Nanobody side chains against a LysR-type helix-turn-helix domain

A glutamate sits on one helix of an otherwise arginine-rich site, formed by two helices, a strand and nearby loops. The target is an HTH lysR-type domain-containing protein from Actinomycetes, possibly just one domain of it, and the binder is a nanobody. The structures, and every verdict on whether binding rises, falls or holds, are computed rather than measured.

Target sequence: MSLTALRVFRAVAEQGTFTTAAASLGYTQSAVSRQIAAIERVAGAELLERRRDGVRLTAAGRVVMRCAAVVLDEIDATARELSGLPGEAGTVRLG

Starting nanobody: EVQLVESGGGLVQAGGSLRLSCVASGITLSLDLMAWYRQPPGNERDWVATIFESHTNYADSVKGRFTVSRDNAKNTLYLQMNSLEPEDTATYYCWDRDEGIWGQGTLVTVSS

Here is the predicted structure of the unmutated complex.
């Protein structure tokens, strides 16, 4: 289960359609569809219920969404923390 | 029947703040995936912010200025908007992603 798949899944869940999520992430709709299919295969369940006006989370989808929220927030927080480290000789990044 | 009703919109000067409310009836908001969208005049609806359980996520254009929160006791979703800019002018909608329902919208106008 890749970070890309988690980001795509969260975007689809949040924005309600594959088209809006694709536009937001800079992917094609087919790339988004492939990522959703991949994460559903790993989960062994449908994570999104396809509806006429978009998608909504299944029960399994809520479990994965909770995981995605925690993991992606931690990755982003780690990236911010690394950017703030004084690992450079005399360069101030945050200021 | 399930309804979402937004309120709190109005006219505000740039740099000002507004707090929008979205009151739900016919459903319990509890831990549902809820979102705020906005539709600028003559444009499509744009995603603004999402809350799922205790987790929040924001569009880049509003990060640091807007805060979404939920009061389960009042069955109400909030959007606190600070440091408003004219580009934030739009009709704001709440959306229950799990139920697939929209509110009627509340107009926010930010004057320069």
């Amino acid at each position: 289960m890749s970070l890309t798949a988690l980001r795509v899944f969260r975007a689809v869940a949040e924005q309600g359609t594959f088209t809006t999520a694709a536009a937001s992430l800079g992917y094609t709709q087919s790339a988004v569809s492939r990522q959703i299919a991949a994460i559903e295969r790993v989960a062994g369940a449908e994570l999104l219920e396809r509806r006429r006006d978009g998608v909504r989370l299944t029960a399994a989808g809520r479990v994965v969404m909770r995981c995605a929220a925690v993991v992606l927030d931690e990755i982003d927080a780690t990236a911010r923390e690394l950017s703030g480290l004084p690992g450079e000789a005399g360069t101030v990044r945050l200021g | 029947e399930v309804q979402l009703v937004e309120s709190g919109g109005g006219l505000v000067q740039a740099g000002g703040s507004l707090r929008l409310s979205c009151v739900a009836s016919g459903i319990t908001l509890s831990l549902d995936l809820m979102a705020w969208y906005r539709q600028p005049p003559g444009n499509e609806r744009d995603w603004v912010a999402t809350i799922f359980e205790s987790h929040t996520n924001y569009a880049d254009s509003v990060k640091g200025r807007f805060t979404v929160s939920r009061d389960n006791a009042k069955n109400t979703l909030y959007l606190q908007m600070n440091s408003l800019e004219p580009e934030d002018t739009a009709t704001y909608y709440c959306w229950d992603r799990d139920e697939g329902i929209w509110g009627q919208g509340t107009l926010v106008t930010v004057s320069s």

Numbering is sequential along each chain, not by an antibody scheme. Each trial changes the parent, the best nanobody so far. Residues belong to the nanobody unless marked as the target's.

Which way does Phe52Thr/Arg97His shift affinity? Result: Sharply downward, by prediction. In the parent, CDR2's Phe52 rests on target Arg62, Met65 and Arg66, while CDR3's Arg97 hydrogen-bonds to the backbone of target Ala13 and Val55. The variant cannot be placed reliably, and either shortened side chain could be responsible.

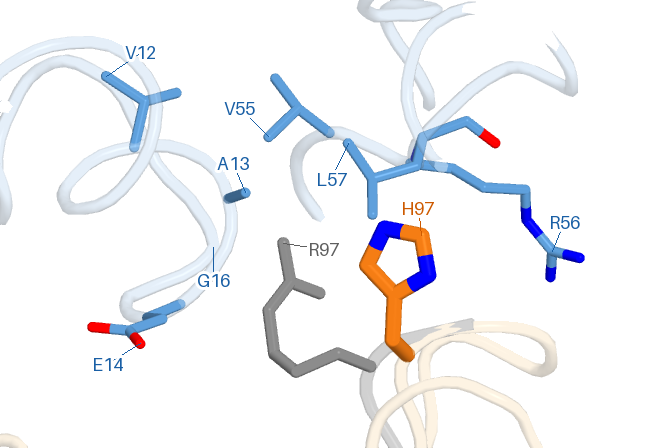
Arg97His near target Ala13 and Val55, with the old side chain gray, the new one orange and target residues blue. Each close-up shows one of several predicted models, with close polar atoms joined by dashes; the text counts only contacts that most of the models share.

What does Asp32Gly/Asp98Asn do to the interaction? Result: It is predicted to loosen it. CDR1's Asp32 grazes target Arg62, whereas glycine makes no lasting contact. In CDR3, Asn98 lies against target Arg56, without the aspartate's backbone hydrogen bond to it or salt bridge to target Arg62. Removing two acids beside an arginine may explain the loss.

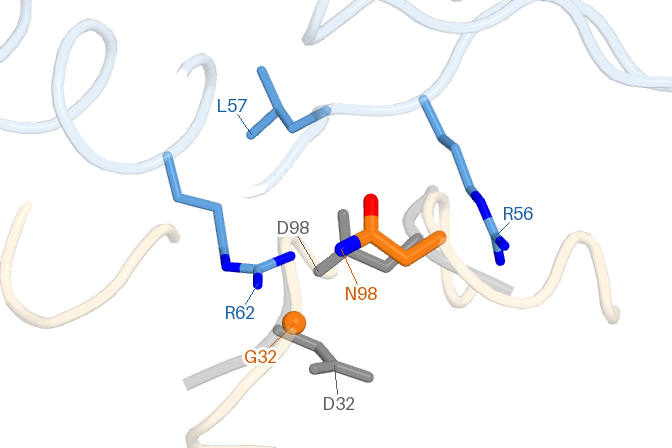
Asp32Gly/Asp98Asn with target Arg56, Leu57 and Arg62.

Is the Gly100Gln variant a better binder than the parent? Result: No, it is expected to bind worse. CDR3's Gly100 has no persistent contact, while glutamine reaches target Asp53, and Arg97 gains packing on target Ala13 and Val55. These added contacts do not explain the decline.

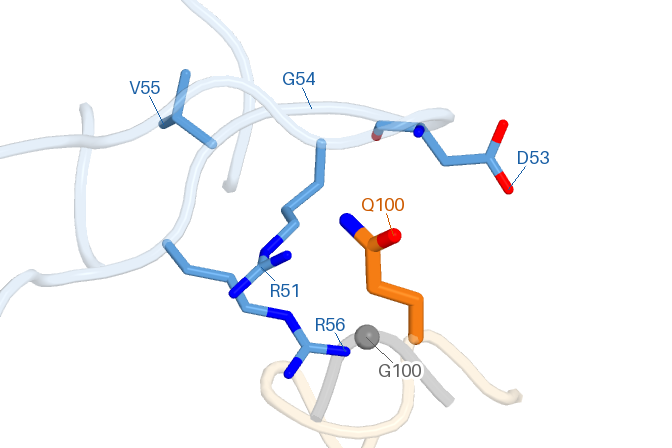
Gly100Gln near target Arg51, Asp53 and Val55.

Keep, cut or indifferent on Arg97Gln? Result: Keep; modelled binding improves, and this becomes the parent. Arginine bonds to the backbone of target Ala13 and Val55. Glutamine bonds to that of target Ala13 and Leu57 and leans on target Arg56, while Asp32 gains a salt bridge to target Arg62. A neutral amide, able to both donate and accept hydrogen bonds, probably suits this exposed backbone better than another positive charge.

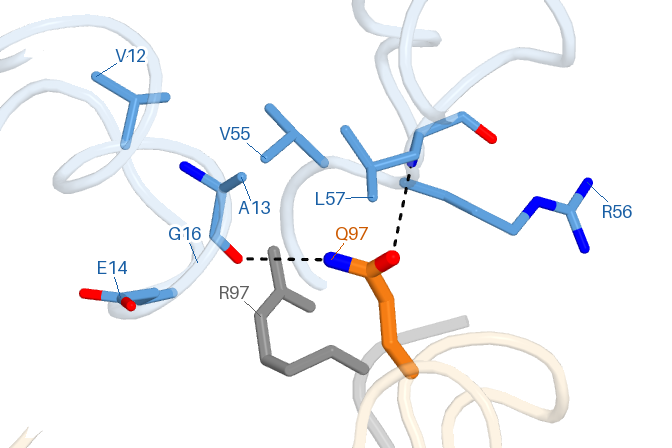
Arg97Gln among target Ala13, Val55, Arg56 and Leu57.

Does the nanobody bind better with Glu53Trp? Result: No, far worse in the prediction. CDR2's Glu53 lies against target Arg66 and forms a salt bridge with it. With tryptophan, no dependable arrangement emerges, plausibly because the charge pair is gone or the large ring does not fit.

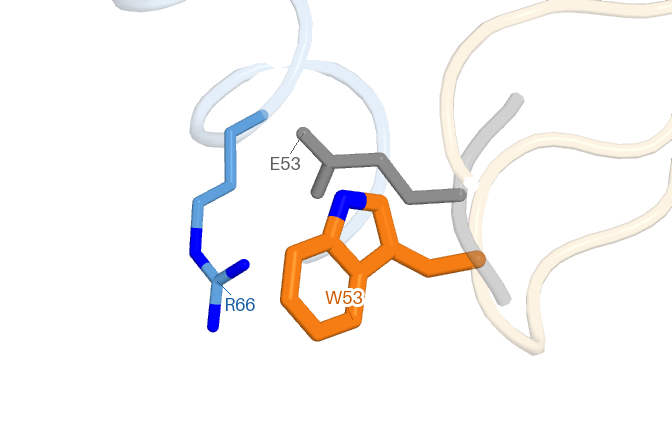
Glu53Trp beside target Arg66.

In which direction does Asp98Ala/Gly100Val move affinity? Result: Neither; affinity is likely unchanged, and the parent stays. Ala98 gives up the salt bridge to target Arg62 but keeps the backbone bond to target Arg56. Val100 packs against target Asp53, which glycine only brushes, and Leu33 and Trp95 gain contact with target Glu14. The bridge seems dispensable here, though the gains may mask its loss.

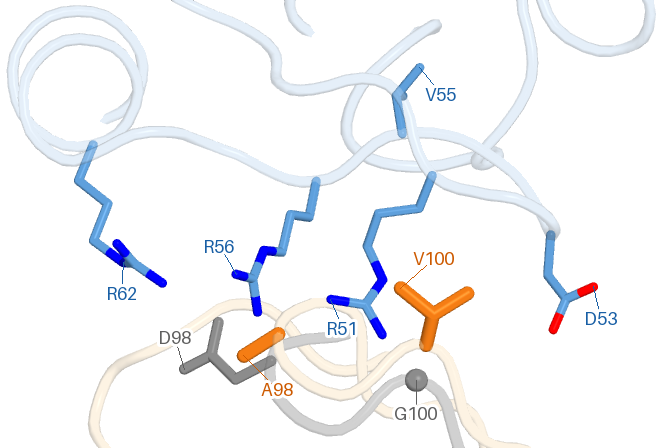
Asp98Ala/Gly100Val with target Asp53, Arg56 and Arg62.

How does Glu99Arg/Gly100Gln affect the interaction? Result: It tightens it in the model, and both changes carry forward. CDR3 position 99 trades a faint contact with target Arg51 for one with target Arg56. Gln100 meets target Asp53 and, along with Gln97, bonds to the backbone of target Val55. Leu31 gains a backbone bond to target Arg62, although Asp32 loses its bridge there and Glu53 its packing on target Arg66. Gln100 alone was unfavorable earlier, so its value may depend on Gln97, Arg99 or both.

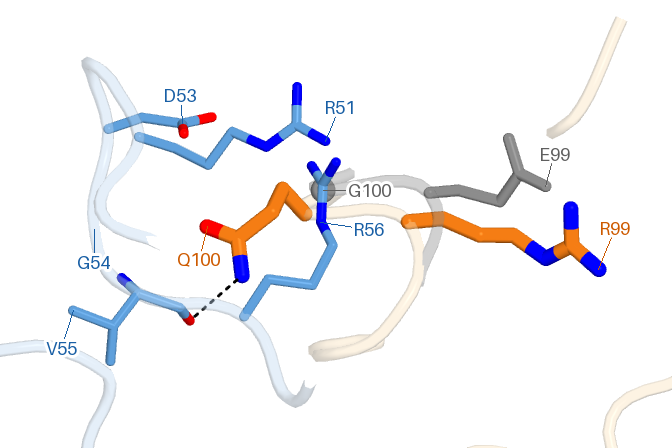
Glu99Arg/Gly100Gln near target Arg51, Asp53, Val55 and Arg56.

Would you agree that His55Tyr/Gln97Glu beats the parent? Result: Disagree; predicted binding is much worse. CDR2's His55 touches target Ala69, and Gln97 bonds to the backbone of target Ala13, Val55 and Leu57. The variant has no trustworthy placement. Glutamate lacks the amide's hydrogen-bond donor, but the tyrosine could equally be at fault.

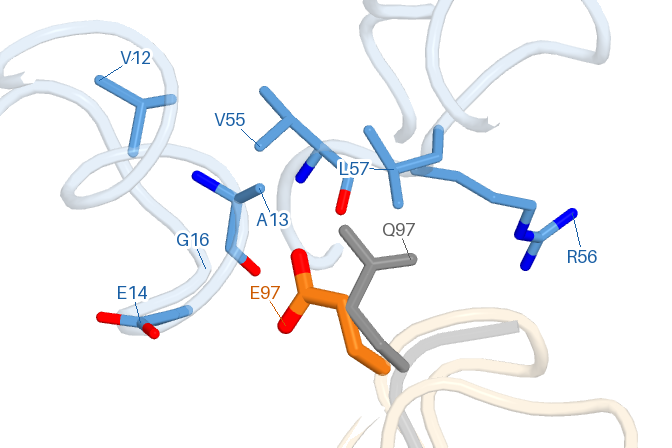
Gln97Glu, laid onto the earlier design's pose, near target Ala13, Val55 and Leu57.

What is the call on His55Ile/Gln100Lys? Result: Cut; computed binding worsens greatly. The changes replace the ring beside target Ala69 and the amide that contacts target Asp53 and the Val55 backbone. Lysine might seem a natural partner for that aspartate, yet no convincing complex forms, and the two effects cannot be separated.

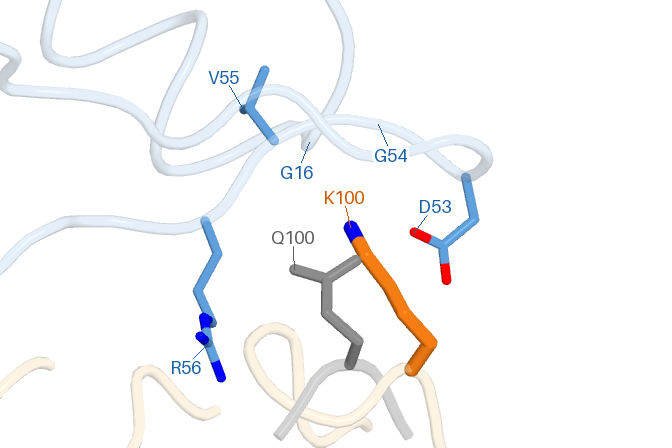
Gln100Lys near target Asp53, Val55 and Arg56.

Is binding stronger with Asp32Gly/Thr50Arg? Result: No, it is predicted to be far weaker. Asp32 only skims target Arg62, while CDR2's Thr50 sits against target Glu14. The variant's position is too uncertain to read contacts from. Arginine may be too long for threonine's place despite its complementary charge, though Gly32 may contribute.

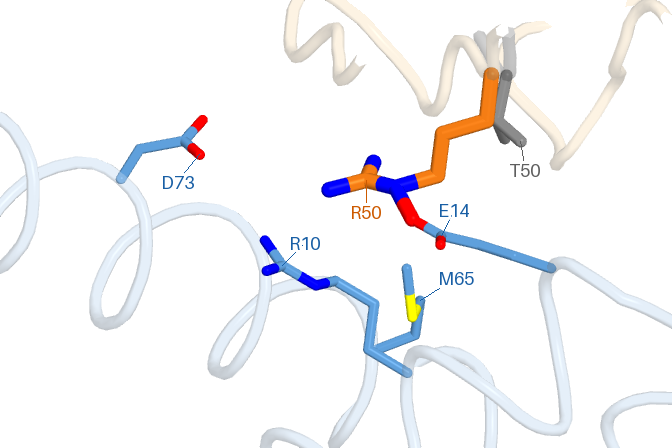
Thr50Arg near target Arg10, Glu14 and Met65.

Where does His55Tyr alone send affinity? Result: Steeply downward, as modelled. Histidine touches target Ala69; tyrosine adds packing on target Arg10 and Met65 and hydrogen bonds to target Arg10 and Glu14. Glu53 regains packing on target Arg66, but Gln97 loses its bond to target Val55. The larger ring may shift this parent's fit, though the contacts hardly explain so large a fall. Tyrosine could therefore account for the earlier loss alongside Gln97Glu.

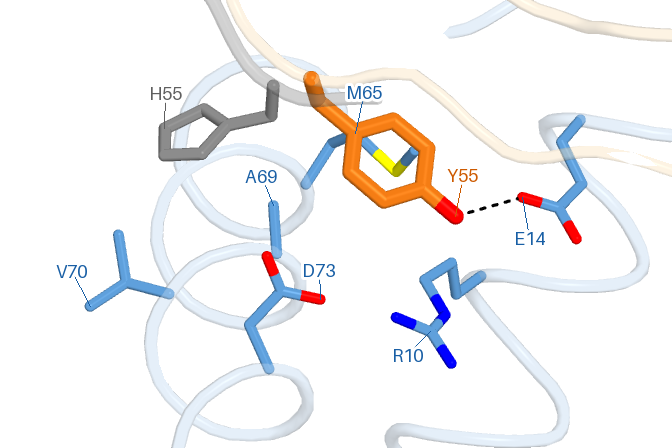
His55Tyr among target Arg10, Glu14, Met65 and Ala69.

What happens to the interaction with Gln97Ile? Result: It is expected to loosen. Isoleucine rests on target Glu14, giving up glutamine's packing on target Arg56 and its bonds to the backbone of target Ala13, Val55 and Leu57. A hydrocarbon side chain presumably leaves those polar groups without a partner.

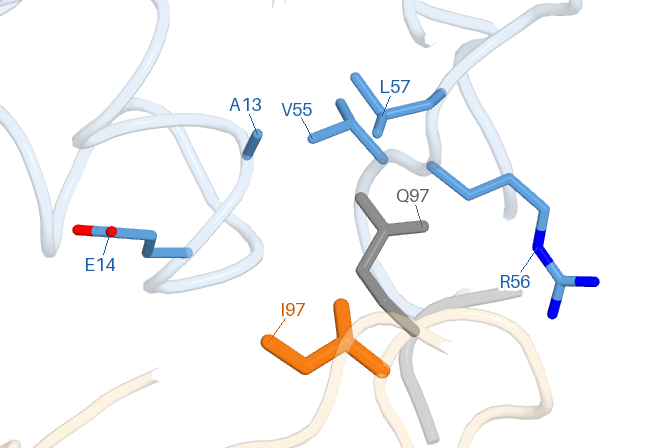
Gln97Ile with target Ala13, Glu14, Val55 and Leu57.

Does the claim that Thr50His improves on the parent hold? Result: No, computed binding is far worse. Histidine keeps threonine's contact with target Glu14, adds a hydrogen bond to it and reaches target Arg10. His55 gains a bond to target Asp73, while Asn57 loses its packing on target Glu14. As with arginine, extra bulk here may disturb the fit of CDR2.

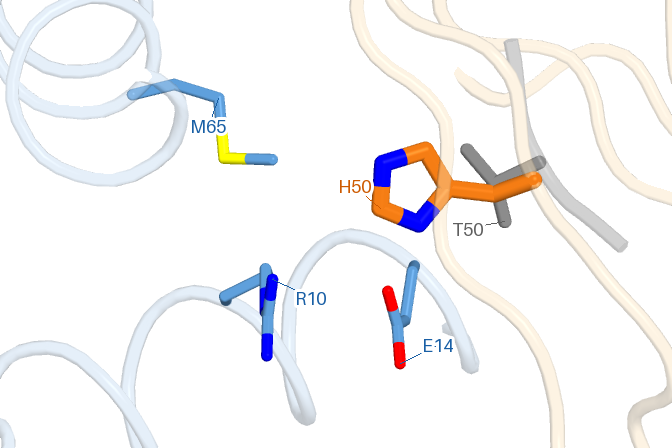
Thr50His beside target Arg10, Glu14 and Met65.

Should Gln97Arg be kept or cut? Result: Cut; predicted binding falls a long way. The restored arginine bonds to the backbone of target Ala13 and Val55 and touches target Gly16, but misses target Arg56 and Leu57. Gln100 loses its bond to target Val55, Trp47 its packing on target Glu14, and Trp95 its packing on target Gly16. The longer, charged side chain appears to unsettle its neighbors.

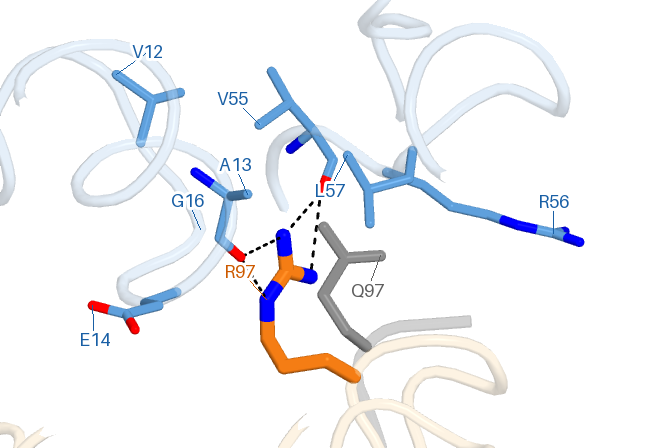
Gln97Arg among target Ala13, Gly16, Val55 and Leu57.

Does Asn57Gly give better binding? Result: Yes, by prediction, and it becomes the parent. CDR2's Asn57 packs against and bonds to target Glu14, which glycine scarcely reaches. Instead, Trp47 and Thr50 bond to that glutamate's backbone, and Phe52 meets target Leu57. Lost are Tyr37's bond to the same backbone, Leu33's packing on target Ala13 and Phe52's on target Arg66. Removing the side chain may let the nanobody settle more comfortably against the helix.

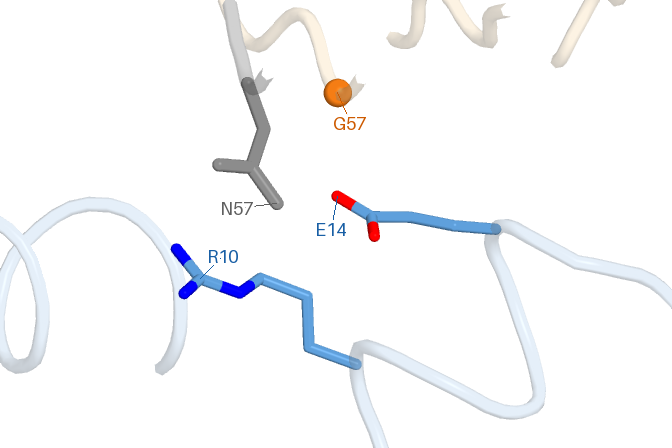
Asn57Gly near target Arg10 and Glu14.

Which way does affinity go with Thr28Asp/His55Tyr? Result: Neither way; it is predicted to stay about level, so the parent remains. CDR1 position 28 makes no regular contact with either side chain. In this parent His55 already touches target Arg10, Glu14 and Ala69 and bonds to the glutamate. Tyrosine does the same and adds target Met65.

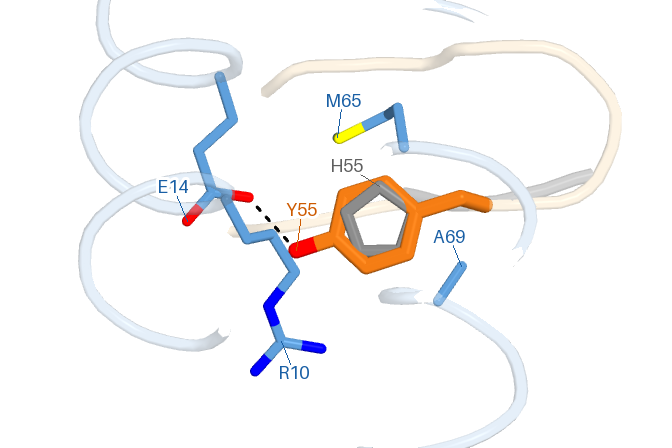
His55Tyr with target Arg10, Glu14, Met65 and Ala69.

What does His55Tyr by itself do to this parent's interaction? Result: Nothing notable; the modelled interaction holds, and histidine stays. Tyrosine again preserves histidine's contacts and adds target Met65, while Phe52 loses touch with target Leu57. The same change was very costly with Asn57 present, so Gly57 may leave room for the larger ring.

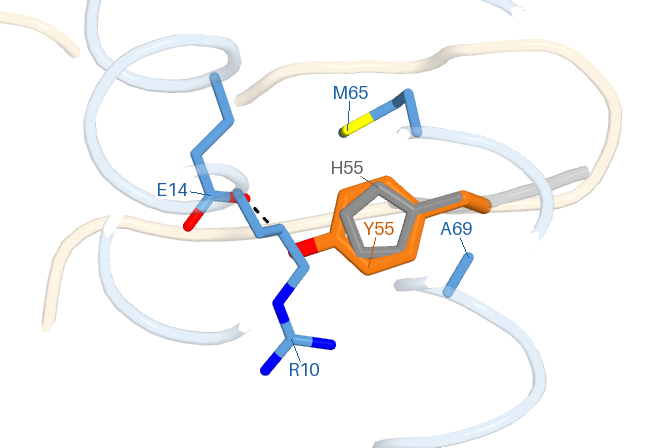
His55Tyr near target Arg10, Glu14, Met65 and Ala69.

Is Trp95Tyr/Asp98Trp an improvement on the parent? Result: No, it is expected to bind far worse. CDR3's Trp95 packs against target Asp53, a contact tyrosine does not sustain. Trp98 keeps the backbone bond to target Arg56 but trades the salt bridge for packing on target Leu57, Thr58, Ala59 and Arg62. Phe52 moves from target Leu57 and Arg62 toward Arg66, Gln100 gains contact with target Arg56, and Tyr37 loses its bond to target Gln15. The new ring may displace Phe52, but neither change is tested alone.

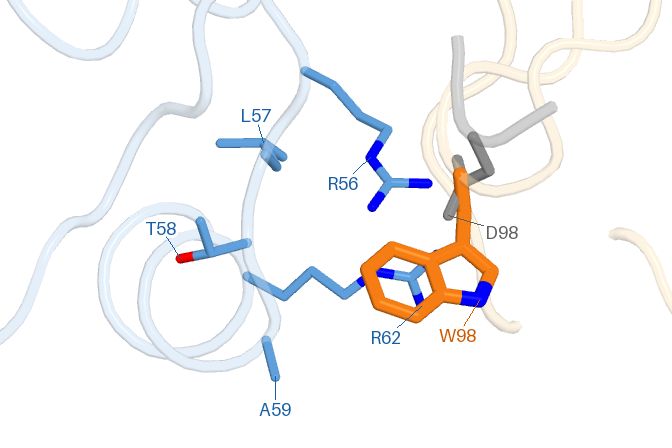
Asp98Trp against target Arg56, Leu57, Thr58, Ala59 and Arg62.

The best design overall carries Asn57Gly/Arg97Gln/Glu99Arg/Gly100Gln. It is predicted to bind far better than the starting nanobody, with a confidently modelled interface.

Final nanobody: EVQLVESGGGLVQAGGSLRLSCVASGITLSLDLMAWYRQPPGNERDWVATIFESHTGYADSVKGRFTVSRDNAKNTLYLQMNSLEPEDTATYYCWDQDRQIWGQGTLVTVSS

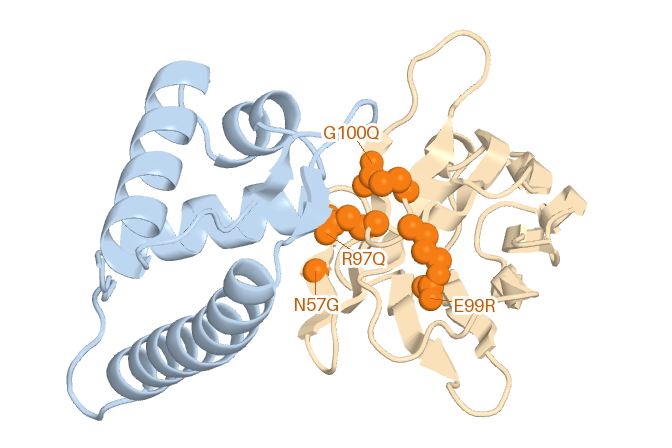
The whole final complex, with the target pale blue, the nanobody pale orange and side chains that differ from the start as orange spheres.

What does this target want from a binder? The predictions favor a neutral amide at position 97, bonding to the backbone of target Ala13, Val55 and Leu57; arginine and isoleucine both fare worse. Around target Glu14 and Gln15 they favor a small Thr50 and Gly57, with framework Tyr37 and Trp47 supplying backbone-directed bonds. Position 55 takes histidine, or tyrosine once Gly57 is present.

On the other helix, the favored design sets aromatic Phe52 against target Arg62 and Met65 and acidic Glu53 against target Arg66. Asp98 pairs with target Arg62, although that bridge may be replaceable. Trp95 and framework Trp102 meet target Asp53, and Gln100, favored only in company with Gln97 and Arg99, ends up against target Arg51.

The predictions discourage bulk at position 50, tryptophan at 53 and the Tyr95/Trp98 pair. They also caution against choosing a side chain just because it touches more of the target: several such changes lower predicted binding, while trimming Asn57 to glycine raises it.